# Side-chain preferences of a nanobody designed against TsaE

The target was the tRNA threonylcarbamoyladenosine biosynthesis protein TsaE from Flavobacteriales: MEIVIGELSELKAKVTQIIKELPQGLIVVDGAMGAGKTTLIAEICRQLDVTDEPMSPTYPIINEYYSSSYGSIYHIDCYRLESEAEAQNIGMEDYLYSGSYCFVEWADNIKKLLPDNYVRVIVQARENIRIITIDK

The starting binder was a nanobody of 114 residues: QVQLVESGGGLVQVGGSLRLSCVVSGSISSRHSMGWYRQAPGKRREMVADILPSGRLQYAGSVKGRFTISRDNAKKTSYLQMNNVKPEDTGVYYCRLYSRGNYWGQGTQVTVSS

Structure prediction before any mutation:
Amino acid sequence: MEIVIGELSELKAKVTQIIKELPQGLIVVDGAMGAGKTTLIAEICRQLDVTDEPMSPTYPIINEYYSSSYGSIYHIDCYRLESEAEAQNIGMEDYLYSGSYCFVEWADNIKKLLPDNYVRVIVQARENIRIITIDK
Amino acid sequence: QVQLVESGGGLVQVGGSLRLSCVVSGSISSRHSMGWYRQAPGKRREMVADILPSGRLQYAGSVKGRFTISRDNAKKTSYLQMNNVKPEDTGVYYCRLYSRGNYWGQGTQVTVSS
Repeated sequence: MEIVIGELSELKAKVTQIIKELPQGLIVVDGAMGAGKTTLIAEICRQLDVTDEPMSPTYPIINEYYSSSYGSIYHIDCYRLESEAEAQNIGMEDYLYSGSYCFVEWADNIKKLLPDNYVRVIVQARENIRIITIDK
Repeated sequence: QVQLVESGGGLVQVGGSLRLSCVVSGSISSRHSMGWYRQAPGKRREMVADILPSGRLQYAGSVKGRFTISRDNAKKTSYLQMNNVKPEDTGVYYCRLYSRGNYWGQGTQVTVSS
């Protein structure tokens, strides 16, 4: 499925469509640096009823949020992760296998730790638009 | 093939107790979560309780303090003890195993009556 975001003002409406394709579980968000992955994840989290106050982070790489509708929601940015052994040492598998909404950026850095059953969201920036591809 | 079979659903009075069981057949990878979800008519399927790979427990806020999840590894079984049930606990309860695959049971109906 492909969704085009022509301008920032369309983000909320387009994310409403995207969420319908995102079952609760691990969601890998791929895209180049600066493509808009973090902005997209932030709006998704807002529409999943994340509260304004983040829970205390257990580890710098792992951000935990609370949703009144879905419980814990995780956002993991693996960009600065040095090894899969580091991910294992901080207990990242509890988040990846939690069954909660878990959004992972730069997931290639932990490829061997991923469950087989996840949704992939690809964010591409082209000129003034963003192209969002959902690969199940 | 991994299969999940729930049992223990049925009719229970407000304030009563019910125990759900989920038996897993097939191989379970060492890295997994095992838990319970529920779906009321017209609502989304929601997490009720979960056992994470580390053994850490998670609960939905609406059931915390009333429901207890546990497991028996030798029997490949998870349990949901439901105490002090309320009308809003009515729904179909699904067992979930999230591992290298995403597995669901067929569901068991829980109906809370006054």

Residues are numbered sequentially along each chain, not by an antibody scheme. All structures and outcomes were computed rather than measured, and real binding may differ.

The site on TsaE included a helix bearing acidic E93 and D94 and aromatic Y97, the adjoining loop residues S98 and G99, and another loop carrying D116 and N117. The nanobody's CDR1 and CDR2 lay against the helix, CDR3 reached target D116, and the framework met target Q24 and Y70. Each variant was built on and compared with the working design, the best sequence up to that point.

## The CDR loops around target Y97 and S98

The first variant combined S33N, Y98F, S99F and R100H and was computed to be strongly unfavorable. Binder S33 and Y98 had hydrogen-bonded to the target backbone, while binder R100 had formed a salt bridge with target D116. Phenylalanine lacks tyrosine's hydroxyl and histidine is mostly uncharged, so polar contacts may have suffered, but the variant could not be placed reliably and no substitution could be singled out.

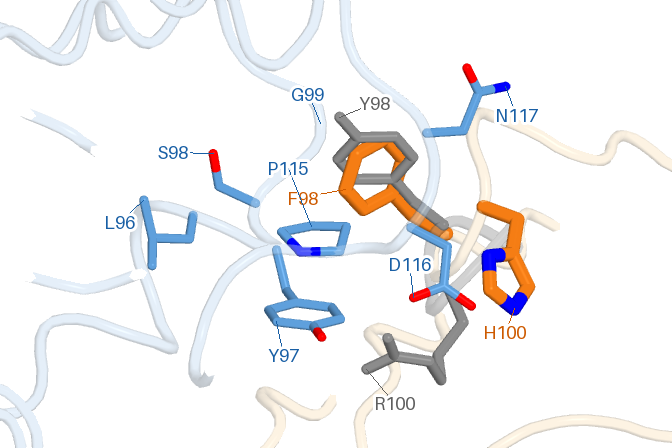
Binder Y98F and R100H near target Y97, G99, D116 and N117, with old side chains in gray, new ones in orange and target residues in blue. Each close-up shows one of several predicted models, with close polar atoms joined by dashes; some don't hold up in repeat predictions, and the text doesn't count them.

L52Q alone was expected to hurt considerably. The leucine had rested against target D94 and S98, whereas glutamine left the binding geometry uncertain. A flexible, neutral amide may have been a poor replacement for that packing.

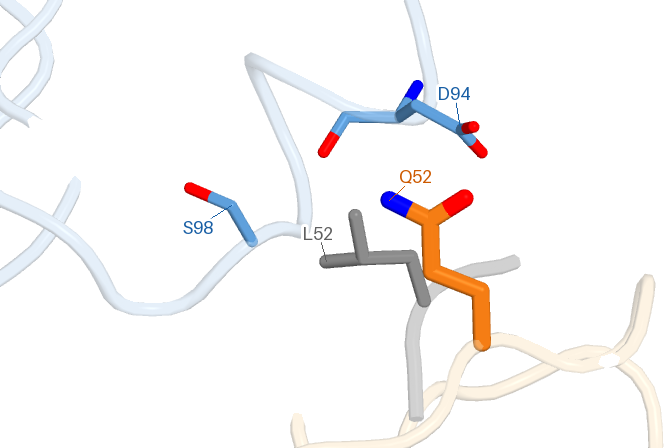
Binder L52Q, laid onto the earlier pose, beside target D94 and S98.

S99G was computed to be strongly favorable. The serine had only grazed target Y97, P115 and D116, but the glycine made a backbone-to-backbone hydrogen bond with D116. Elsewhere, binder P53 gained packing against target E93, while binder R96 and Y98 lost contacts with target G99. Removing the side chain may have let CDR3 adopt a better-fitting shape. This variant became the working design.

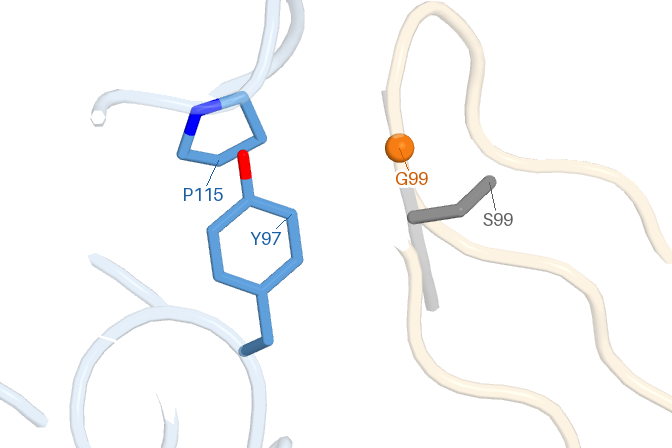
Binder S99G beside target Y97 and P115.

Together, R31Q, L52R, Y98V and N102D were expected to help. Binder R52 preserved the leucine's packing and added hydrogen bonds to target Y74 and the D94 backbone, as suits a long side chain rich in donors. Binder Q31 still lay against target E93 and Y97 but gave up the E93 salt bridge and contacts with K112 and L113. The smaller V98 retained only target Y97, and D102 lost the asparagine's contact with target N117.

The nanobody also shifted: its R56 bonded to target Y95 and its R96 regained target G99, although its own G99 lost the bond to target D116. Credit could not be divided among the substitutions, and all four entered the working design alongside S99G.

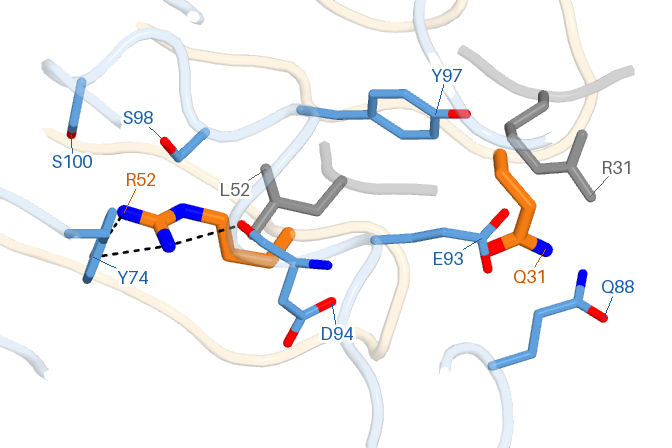
Binder R31Q and L52R among target Y74, E93, D94, Y97 and S98.

## CDR3 at the D116 loop and CDR2 at the acidic helix

A variant carrying S33K, R52T, R56K and R100N was expected to hurt greatly. In a shifted pose, binder K33 bonded to the backbone of target S98 instead of Y97, and binder K56 kept the salt bridge with target D94. The short T52 contacted D94 but no longer reached target Y74. Binder N100 hydrogen-bonded to target D116 and N117, yet lacked arginine's salt bridge and its bonds to the target backbone at K112 and L114. The new polar contacts apparently did not compensate for the lost reach and charge.

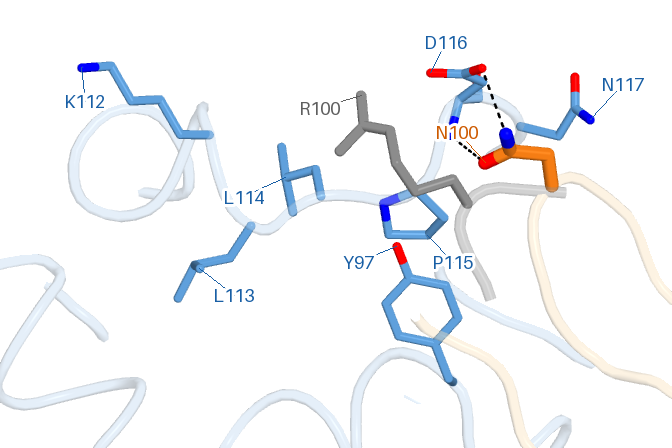
Binder R100N beside target K112, L114, D116 and N117.

G99A was computed to be highly unfavorable. Like glycine, alanine only skimmed target Y97 and P115, so its own contacts did not explain the result. Binder P53, R56 and R100 lost contacts with target E93, Y95 and K112, respectively, although R100 gained packing against target D116. Together with the earlier serine comparison, this suggested that the loop benefited from glycine's small size or backbone freedom.

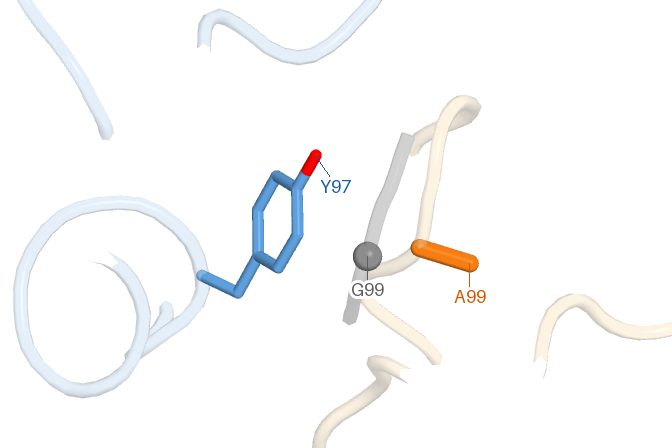
Binder G99A next to target Y97.

The charge reversal R52E was expected to hurt severely. The arginine's contacts with target Y74, D94 and S98 disappeared, and the nanobody took a different pose in which the glutamate paired with target K112. Repulsion from the acidic helix was a plausible cause.

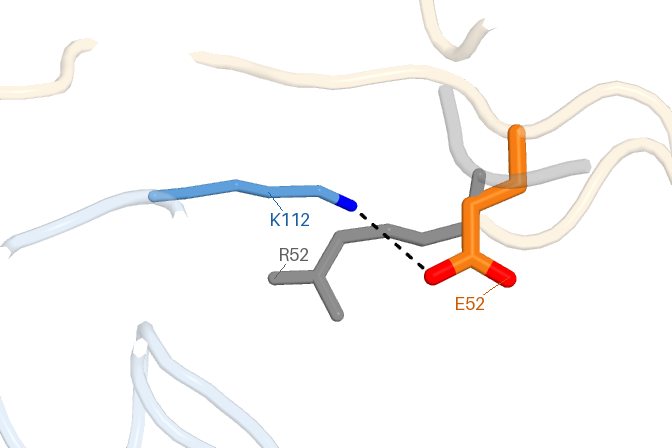
Binder R52E and target K112, with the old binder laid onto the new pose.

For R100M, the computed effect was strongly unfavorable. Arginine had paired with target D116 and donated hydrogen bonds to the backbone of target K112 and L114. Methionine is also long, but its side chain can do neither, which may explain why no dependable complex emerged.

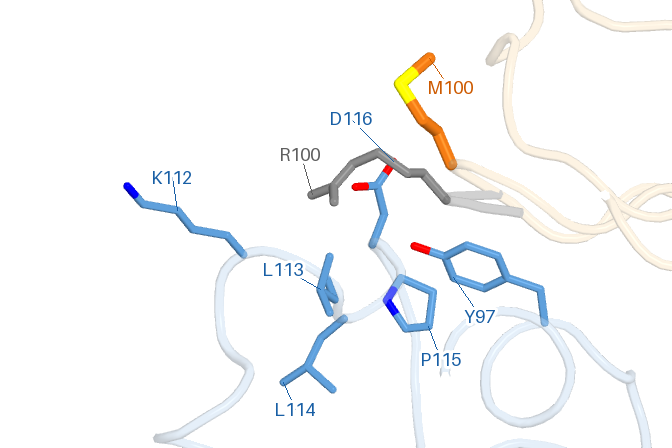
Binder R100M, laid onto the earlier pose, near target K112, L114 and D116.

D50I was expected to hurt substantially. The aspartate had made only marginal contact with target S98, yet with isoleucine the nanobody's position became uncertain. Direct contacts offered no explanation, although a role in supporting the nanobody's own loops was possible.

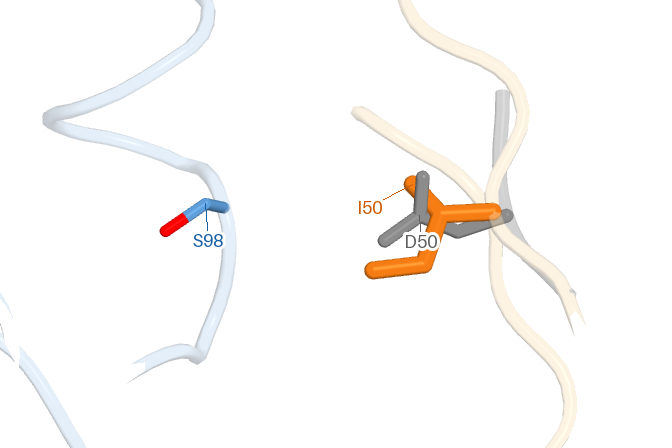
Binder D50I, laid onto the earlier pose, next to target S98.

## Packing along target E93 to G99

The combination of Q31R, R52F, S54R and V98F was computed to be very unfavorable. Binder Q31 and V98 had rested against target Y97, while binder R52 and S54 had hydrogen-bonded to target D94. No reliable arrangement was found for the variant. Added bulk and disrupted bonding around D94 were both possible causes, and extra positive charge was evidently not sufficient near this acidic helix.

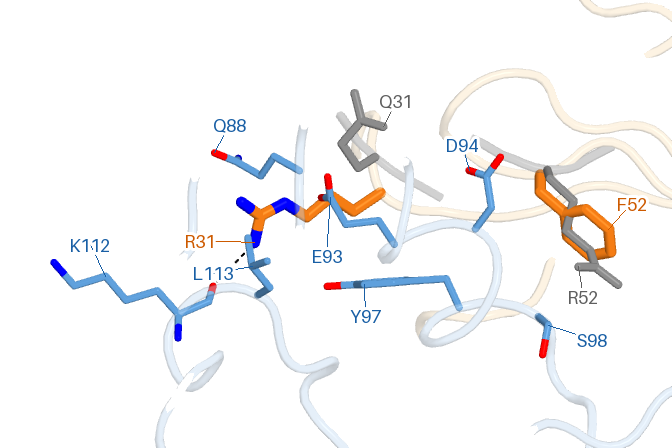
Binder Q31R and R52F near target E93, D94, Y97 and S98.

Q31I, R52L, P53M and R56K were jointly expected to hurt. Binder I31 kept target Y97 but lost E93, while binder M53 kept target E93 and D94 but lost Y97. Leucine at binder position 52 preserved packing without arginine's hydrogen bonds, and K56 lost the links to target D94 and Y95. New hydrogen bonds elsewhere, to target Q24 and Y74, may have limited the damage.

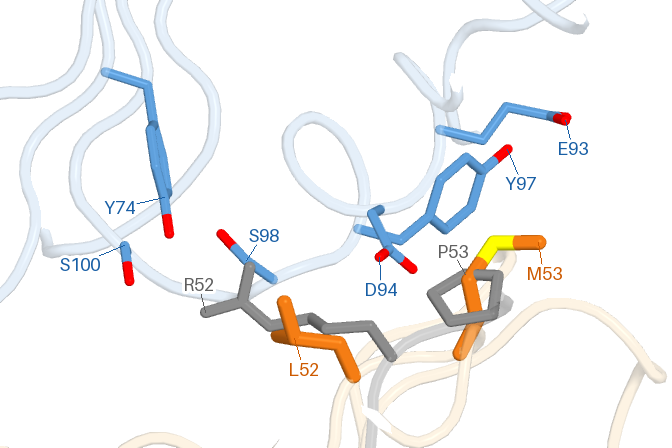
Binder R52L and P53M among target Y74, E93, D94 and Y97.

S33G, R52L, P53H and R96H together were computed to be highly unfavorable. The original residues had formed a band of contacts from target E93 to G99, including hydrogen bonds to its backbone. The variant had no trustworthy pose, so the contribution of each substitution remained unresolved.

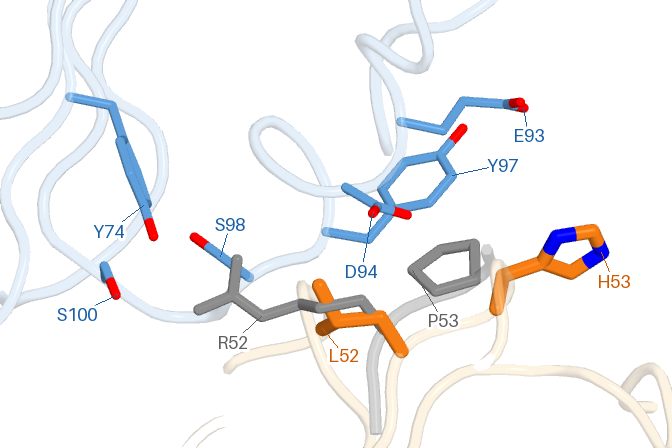
Binder R52L and P53H, laid onto the earlier pose, near target Y74, D94, Y97 and S98.

On its own, P53Q was expected to hurt greatly. Proline had fitted against target E93, D94 and Y97, whereas glutamine held no stable contact. Its binder neighbors R52 and S54 also lost backbone-mediated hydrogen bonds with D94, and gains at target Y70, Y74 and S98 did not compensate. The rigid ring probably both supplied packing and organized CDR2.

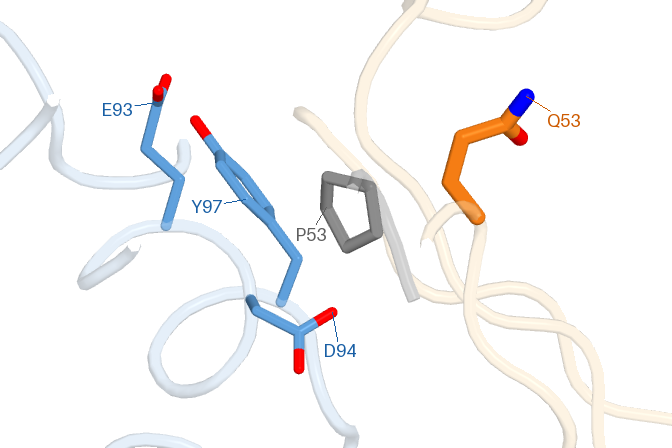
Binder P53Q facing target E93, D94 and Y97.

The computed effect of V98R was strongly unfavorable. Valine had sat against target Y97, and with arginine the complex could not be modelled with confidence. Because tyrosine had been accommodated here in earlier designs, charge seemed a likelier difficulty than size alone.

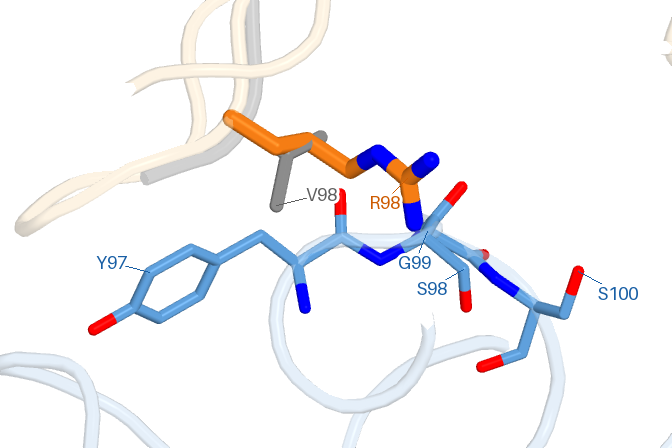
Binder V98R, laid onto the earlier pose, near target Y97, S98 and G99.

Combining S33I, R52K, R96W and G99L was expected to hurt severely. The nanobody adopted a different pose, with its I33 against target Y74 and S98, its K52 paired with target E64, and its W96 against target G71 and S72. Binder L99 made only glancing contact. The original side chains' bonds to the target backbone at D94, Y97 and G99 were gone, though no single substitution could be blamed.

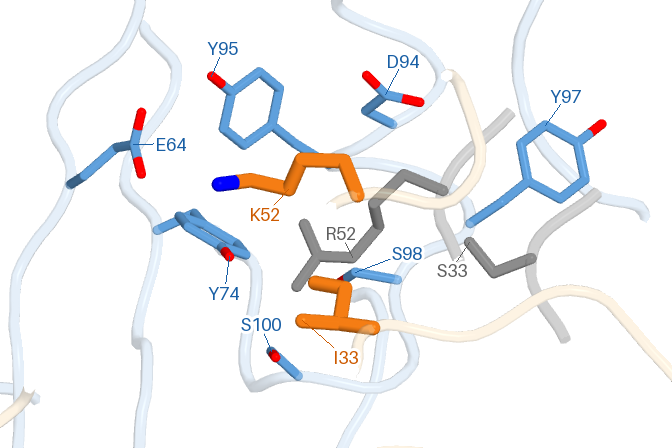
Binder R52K and S33I among target E64, Y74, D94, Y95 and S98.

## The interface as a whole

The best design carried R31Q, L52R, Y98V, S99G and N102D. It was computed to be far more favorable than the start, with a confidently predicted interface.

Its sequence was: QVQLVESGGGLVQVGGSLRLSCVVSGSISSQHSMGWYRQAPGKRREMVADIRPSGRLQYAGSVKGRFTISRDNAKKTSYLQMNNVKPEDTGVYYCRLVGRGDYWGQGTQVTVSS

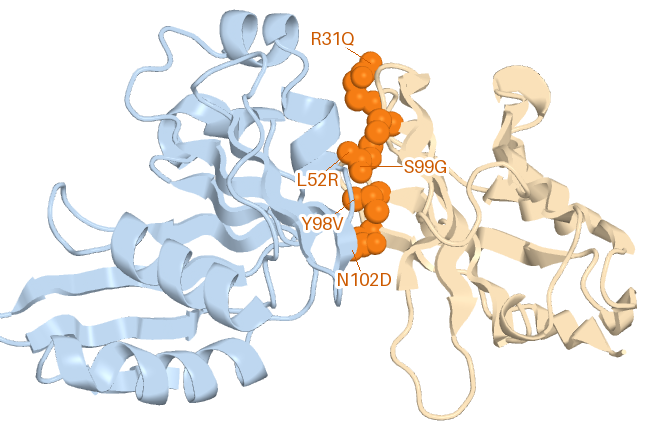
The final complex, with the target in pale blue, the binder in pale orange and side chains that differ from the start as orange spheres.

The predictions favored a binder that surrounded target D94 with hydrogen-bond donors, namely R52, S54 and R56, and set a compact P53 against the helix. At the target's D116 loop they favored arginine at binder position 100, offering both charge and backbone bonding, preceded by glycine at 99. Binder Q31 and V98 covered target Y97, while binder S33, R44 and R96 bonded to the target backbone, although the individual advantages of these residues were less well established.

The predictions argued against glutamate or glutamine at binder position 52, glutamine at 53, isoleucine in place of D50, arginine at 98, even a small side chain at 99, and a neutral replacement for R100.